Substitutions in a nanobody designed against a Lachnospiraceae thioesterase domain

The target was a thioesterase domain-containing protein from Lachnospiraceae, and the binder was a 126-residue nanobody (VHH).

Target sequence: MSKQKLEENRDLIVNNRFALHNHVVLTDLEEESAEGYLDVEDDVTNAYGMVHGGAFYALADVIAGMTARGSGHAYVTQTADLHYLASTAEKRIYGHSYVLRRGSKTAVIAAEVTDSKGKKLFLATFTFYCVDGRVAVKREENKRADS

Starting nanobody: QVQLQESGGGLVQAGGSLRLSCAASGGISSIRAMAWFRQAPGKAREFAAGIYVRTGVLDYEDSVKGRFTISRDNAKNTMYLQMNSLKPEDTAVYYCAARTGRRGLLKLEVETLDYWGKGTQVTVSS

This is the structural model for those sequences.
């Protein structure tokens, strides 16, 4: 990922009103992975005082979307498969996303959300669809000169 | 291997300021987060402030928010801690620490940092 693309991606998360509204913070960004946390305020807890299921998804979707954009392309969420494993009363939940498979039009991204001790609370698999029409595949040297 | 060297500690009167530095060398491209921890006499080493290197996100322990500012100069591979409005309870050895391994994202705690400096003493007199 170029330095310019890293800066553009950081600006996207800083200006992401949905991430801000849900208290999502991006802590690491690489070409094929991202990490972040969500600060648990009262507005993201359920009737029992635990982290709302929607908050797990909000953290996962934001960081997985940033992982997809590591290709330098624009994506929308096509599908997601979600597993709610446990909840927590902690005031911060932690997420890690990484590429499972990147094709020319789709990216399959895993996201895991844990408590502060690494206990898995939520797992997701996302399929993102590339919407800017570009081929993200690097060429073999003898096929064509393309950068 | 990452090596960390703190400097800037010393004696200061309450209400005063100090700026700590932590120079990083060796394996620095692998650093994902850097942090300041502090250990007061007879107490556990505790998180004070941290910076997530790739995103520039800053995090602070509640007792230092508004008084301490963490920053990093990527060209010099140096992290700074500007400590203002110092109080006697800020007296501690301050340690620079770095996280290089991916352990899933975990809280910045002693157990989740891979490399440590030797520490620098900060003493705040009444």
């Amino acid at each position: 990922m170029s330095k310019q693309k890293l800066e553009e991606n950081r600006d996207l998360i800083v200006n992401n009103r949905f991430a801000l509204h849900n208290h999502v913070v991006l802590t690491d960004l690489e070409e094929e992975s991202a990490e972040g946390y969500l600060d648990v305020e009262d507005d993201v807890t359920n009737a029992y005082g635990m982290v709302h299921g929607g908050a797990f998804y909000a953290l996962a979707d934001v960081i997985a979307g940033m992982t997809a954009r590591g290709s330098g392309h624009a994506y929308v969420t096509q599908t997601a498969d979600l597993h709610y494993l446990a909840s927590t009363a902690e005031k911060r939940i932690y997420g890690h996303s990484y590429v499972l498979r990147r094709g020319s039009k789709t990216a399959v991204i895993a996201a895991e959300v844990t408590d502060s001790k690494g206990k898995k609370l939520f797992l997701a698999t996302f399929t993102f669809y590339c919407v800017d029409g570009r081929v993200a595949v690097k060429r073999e040297e003898n096929k064509r000169a393309d950068s | 291997q990452v090596q960390l060297q703190e400097s800037g500690g010393g004696l200061v009167q309450a209400g005063g300021s100090l700026r700590l530095s932590c120079a990083a060398s060796g394996g620095i491209s692998s650093i994902r987060a850097m942090a300041w921890f502090r250990q007061a006499p007879g107490k556990a080493r505790e998180f004070a402030a941290g910076i997530y290197v790739r995103t520039g996100v800053l995090d602070y322990e509640d007792s230092v928010k508004g008084r301490f500012t963490i920053s990093r100069d990527n060209a010099k591979n140096t992290m700074y801690l500007q400590m203002n409005s110092l109080k006697p309870e800020d007296t501690a050895v301050y340690y620079c620490a770095a996280r290089t391994g991916r352990r899933g994202l975990l809280k910045l705690e002693v157990e989740t940092l891979d490399y440590w400096g030797k520490g620098t003493q900060v003493t705040v007199s009444s």

The site lay mostly on the target's strands, spanning V25 to E30, S33, E35, Y37, R92, Y94 to H96 and T114, with helical L6 and R10 and the S116 to G118 loop alongside. It offered acidic side chains, aromatic rings and exposed backbone. Numbering runs sequentially along each chain and follows no antibody scheme.

All structures and effects here came from comparing computed models, and none was measured. Each mutant carried one nanobody substitution on top of the running best, initially the starting design.

1. When R102P was put into CDR3, predicted affinity fell. The arginine had formed salt bridges with target E30 and E35, hydrogen-bonded to S33 and H96, and rested against H96. Proline only grazed the glutamates, and the binder's R54 also stopped packing against target E30. With neither charge nor a hydrogen-bond donor, proline probably had little to offer this polar patch. The starting design stayed.

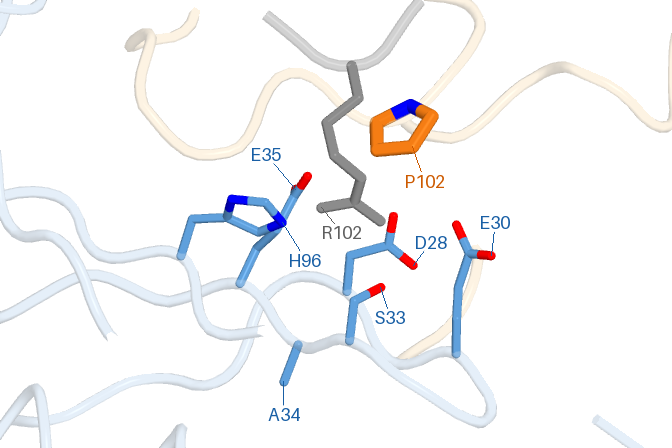
R102P near target E30, S33, E35 and H96, with the old side chain in gray, the new one in orange and target residues in blue. Dashes in these pictures mark polar contacts in a single prediction; the text counts only contacts that most of the models share.

2. Next to the running best, the R32S mutant was predicted to bind far worse. This CDR1 arginine had paired with target D28 and E30, and with serine the model could not place the nanobody reliably. That left no new contacts to inspect, but a short, neutral side chain would be a poor partner for those carboxylates. R32 was kept.

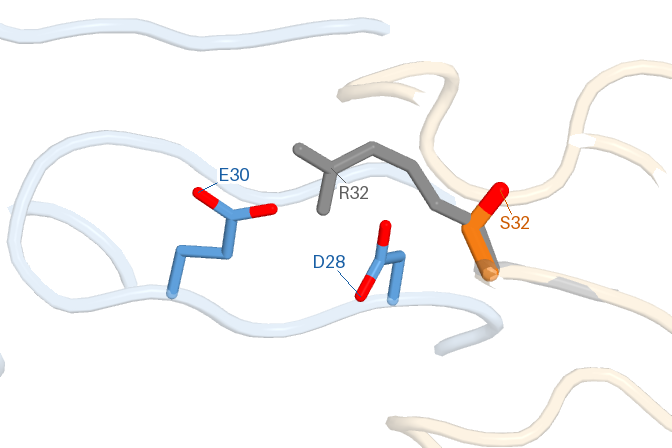
R32S laid onto the earlier design's pose, beside target D28 and E30.

3. The computed verdict on T55R was sharply reduced binding. In CDR2, threonine had nestled against target L26, T27 and D28 while hydrogen-bonding to the backbone of L26 and T27. The mutant had no trustworthy binding mode. Despite the nearby acids, arginine was probably too large for a position so close to the target's main chain, and it was discarded.

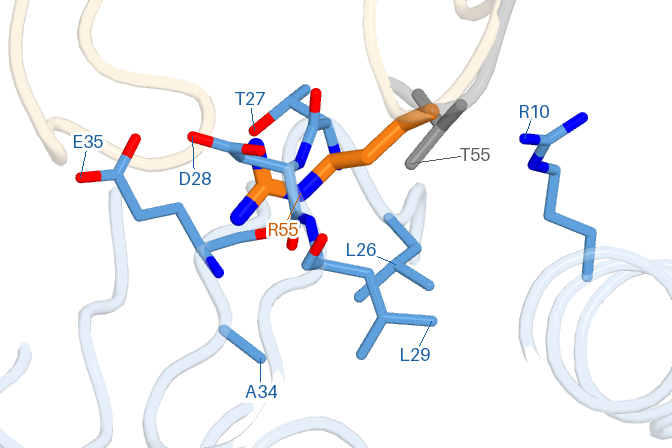
T55R laid onto the earlier design's pose, near target R10, L26, T27 and D28.

4. Predicted affinity for the L105N mutant went up. The CDR3 leucine had only skimmed target E35, Y94 to H96 and T114. Asparagine instead hydrogen-bonded to the backbone of target S116 and lay against K117. A poorly buried hydrophobic group had apparently been traded for an amide suited to the loop's exposed backbone. This became the running best, and L105N was carried forward.

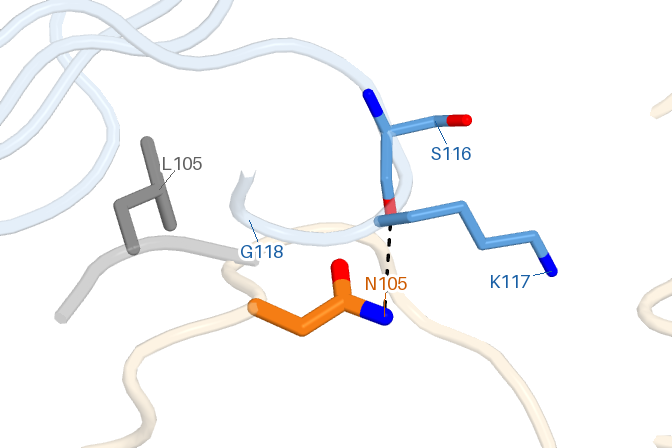
L105N beside target S116, K117 and G118, with the old binder laid onto the new pose.

5. In the model, the R54T mutant seemed to bind much less strongly than the running best. The CDR2 arginine had made salt bridges with target D28 and E30, packed against E30 and formed a backbone hydrogen bond with R10. Threonine managed only a hydrogen bond to D28. Elsewhere, binder R102 lost its hydrogen bond to target H96, while binder K107 gained contact with target S116. Losing charge and reach at the acidic patch was the likely cost, and R54 stayed.

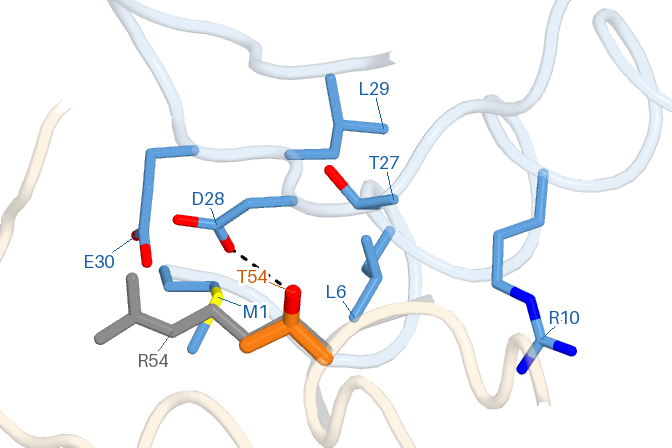
R54T near target R10, D28 and E30.

6. With R102K in the binder, predicted affinity dropped. In the model of the current running best, R102 had packed against and hydrogen-bonded to target H96. Lysine gave that up for a salt bridge with E30 and a hydrogen bond to S33, and binder K107 again picked up target S116. Positive charge alone therefore seemed insufficient, perhaps because arginine's flat guanidinium suited the histidine ring better. Arginine was retained.

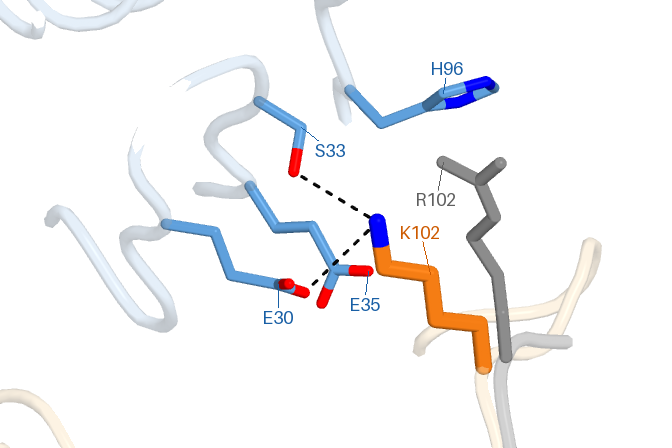
R102K among target E30, S33, E35 and H96.

7. Next to the running best, R102P, now on the L105N background, was predicted to bind far worse. The hydrogen bond and packing with target H96 disappeared, and proline merely brushed E35. Binder R103 came to rest against target H96, and binder R54 against target D28, but these gains evidently did not compensate. Proline may also have constrained the loop, and it was not carried forward.

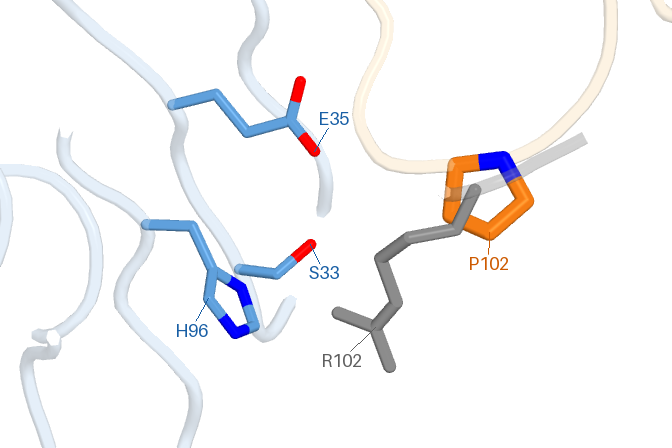
R102P on the L105N background, near target S33, E35 and H96.

8. The computed verdict on E109S was improved binding. The CDR3 glutamate had made only glancing contact with target S116 and K117, and serine made no consistent contact at all, so the contacts did not explain the gain. Removing a negative charge near a fairly acidic site might have helped, as might a change in the loop's preferred shape. E109S joined L105N in the new running best.

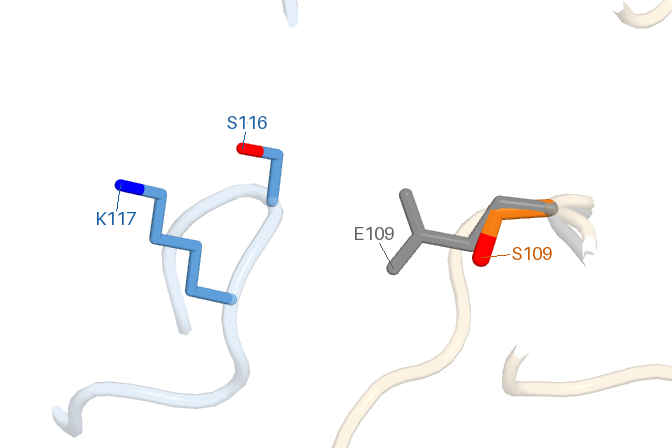
E109S near target S116 and K117.

9. Predicted affinity for the Y52T mutant went down steeply. The CDR2 tyrosine had lain against target T27, and with threonine the model found no convincing complex. That contact looked modest, but the broad ring may have filled space or supported CDR2 in a way the smaller side chain could not. Y52 remained.

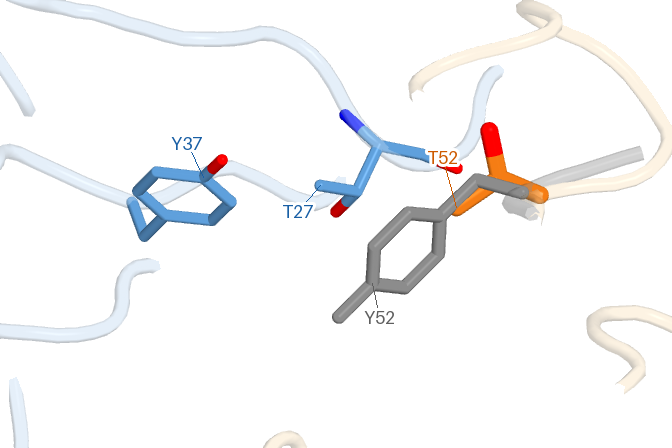
Y52T near target T27 and Y37.

10. The T55H mutant seemed, by prediction, to bind far less strongly than the running best. Threonine had been tucked against target R10, L26, T27 and D28, still hydrogen-bonding to the L26 and T27 backbone. With histidine, the nanobody's placement became uncertain. Like arginine, histidine can donate hydrogen bonds but is bulkier than threonine, which suggested that size and geometry were limiting. T55 was kept.

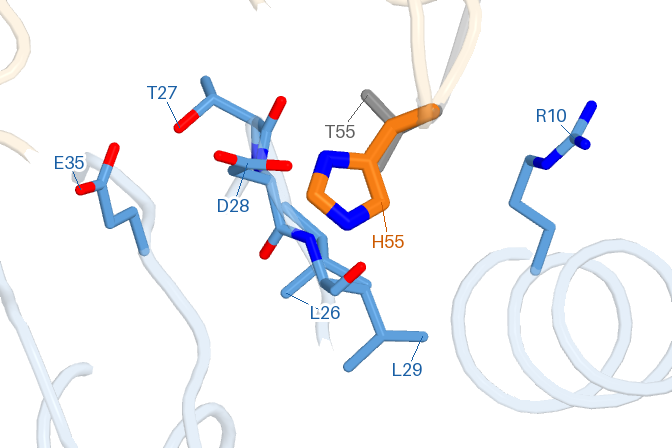
T55H laid onto the earlier design's pose, near target R10, L26, T27 and D28.

11. When R32W was introduced, predicted affinity fell sharply. By now the arginine formed salt bridges with target E35 as well as D28 and E30. Tryptophan yielded no dependable docked structure. Since small serine and large tryptophan had both fared badly, the missing positive charge was the simplest explanation. The running best was unchanged.

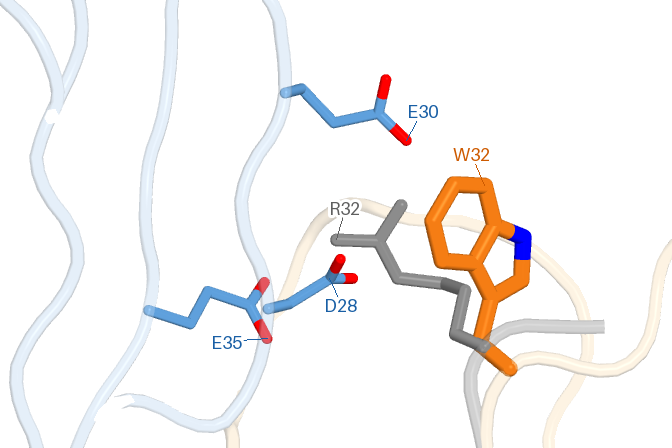
R32W near target D28, E30 and E35.

12. Next to the running best, the L106V mutant was predicted to bind worse. Valine packed against target E35 and Y94, just as the CDR3 leucine had, but its neighbors changed. Binder R102 lost its salt bridge to target E35 and its hydrogen bond to H96, and binder N105 shifted its packing from target K117 to G118. The shorter, beta-branched side chain may have altered how the loop sat. Leucine stayed.

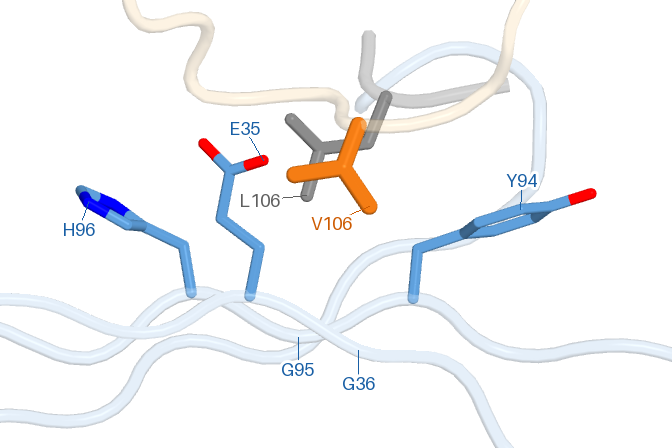
L106V beside target E35, Y94 and H96.

13. The computed verdict on G104T was essentially unchanged binding. At this CDR3 position, glycine and threonine alike had only marginal contact with target T114 and G118, so there appeared to be room for a side chain but little for it to do. Binder R102 lost its salt bridge to target E35, suggesting that this particular pairing was dispensable. The substitution was not adopted.

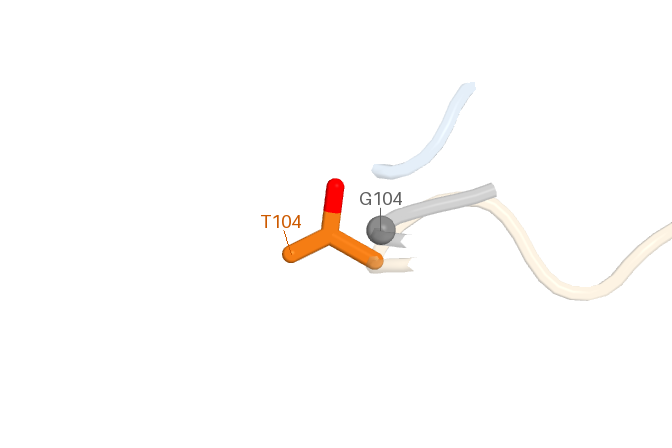
G104T, with no target residue close enough to be drawn.

14. Predicted affinity for the Y52K mutant went down a long way. Tyrosine's packing against target T27 gave way to a complex that the model could not settle on. Lysine offered more length than threonine, plus a positive charge, yet fared badly too. Both lacked a broad, rigid ring, which was plausibly what the position needed. Tyrosine was retained.

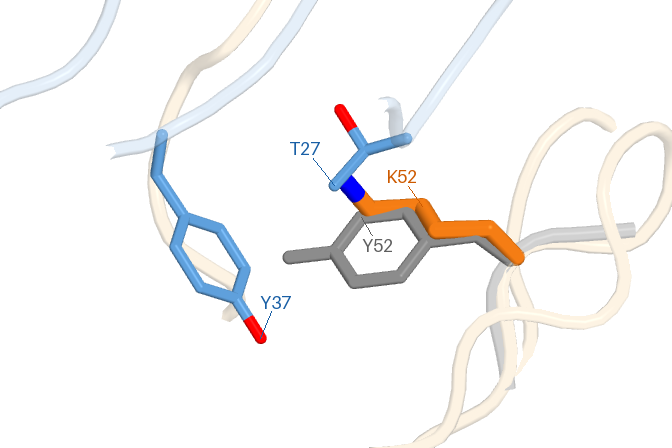
Y52K laid onto the earlier design's pose, near target T27 and Y37.

15. In the model, the L106Y mutant seemed to bind less strongly than the running best. Tyrosine preserved leucine's packing against target E35 and Y94, and added packing and a hydrogen bond with H96. Binder R54 also gained packing against target D28. These added contacts did not explain the decline, though together with valine the result suggested that leucine's shape fitted best. L106 stayed.

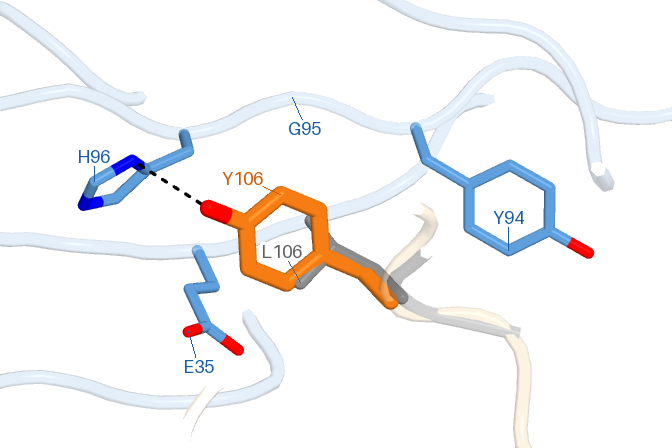
L106Y beside target E35, Y94 and H96.

The best design overall came from mutant 8 and carried L105N and E109S. It was predicted to bind far better than the starting nanobody, with a confidently modelled interface.

Final nanobody: QVQLQESGGGLVQAGGSLRLSCAASGGISSIRAMAWFRQAPGKAREFAAGIYVRTGVLDYEDSVKGRFTISRDNAKNTMYLQMNSLKPEDTAVYYCAARTGRRGNLKLSVETLDYWGKGTQVTVSS

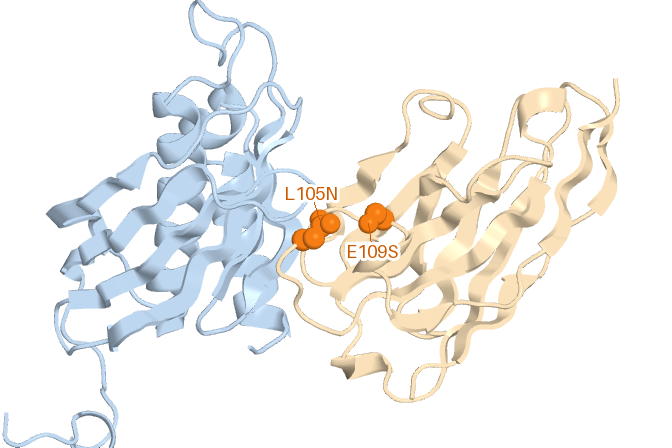
The final complex, with the target in pale blue, the nanobody in pale orange and the side chains that differ from the start as orange spheres.

For this target, the predictions favored arginines at binder positions 32, 54 and 102, facing the acidic patch of D28, E30 and E35, with R102 also engaging target S33 and H96. In CDR2 they favored tyrosine at 52 against target T27 and compact threonine at 55 against the L26 and T27 backbone. Binder V57 on target V25, D59 paired with target R92, and K107 on target Y94 and S116 also contributed contacts but were never substituted.

In CDR3, the predictions favored asparagine at 105 for the target's S116 backbone, leucine at 106 against target E35 and Y94, and serine over glutamate at 109, while 104 tolerated threonine. They argued against replacing those three arginines (even with lysine, at 102), adding bulk at 55, losing the ring at 52, or assuming that more contacts would mean a better design.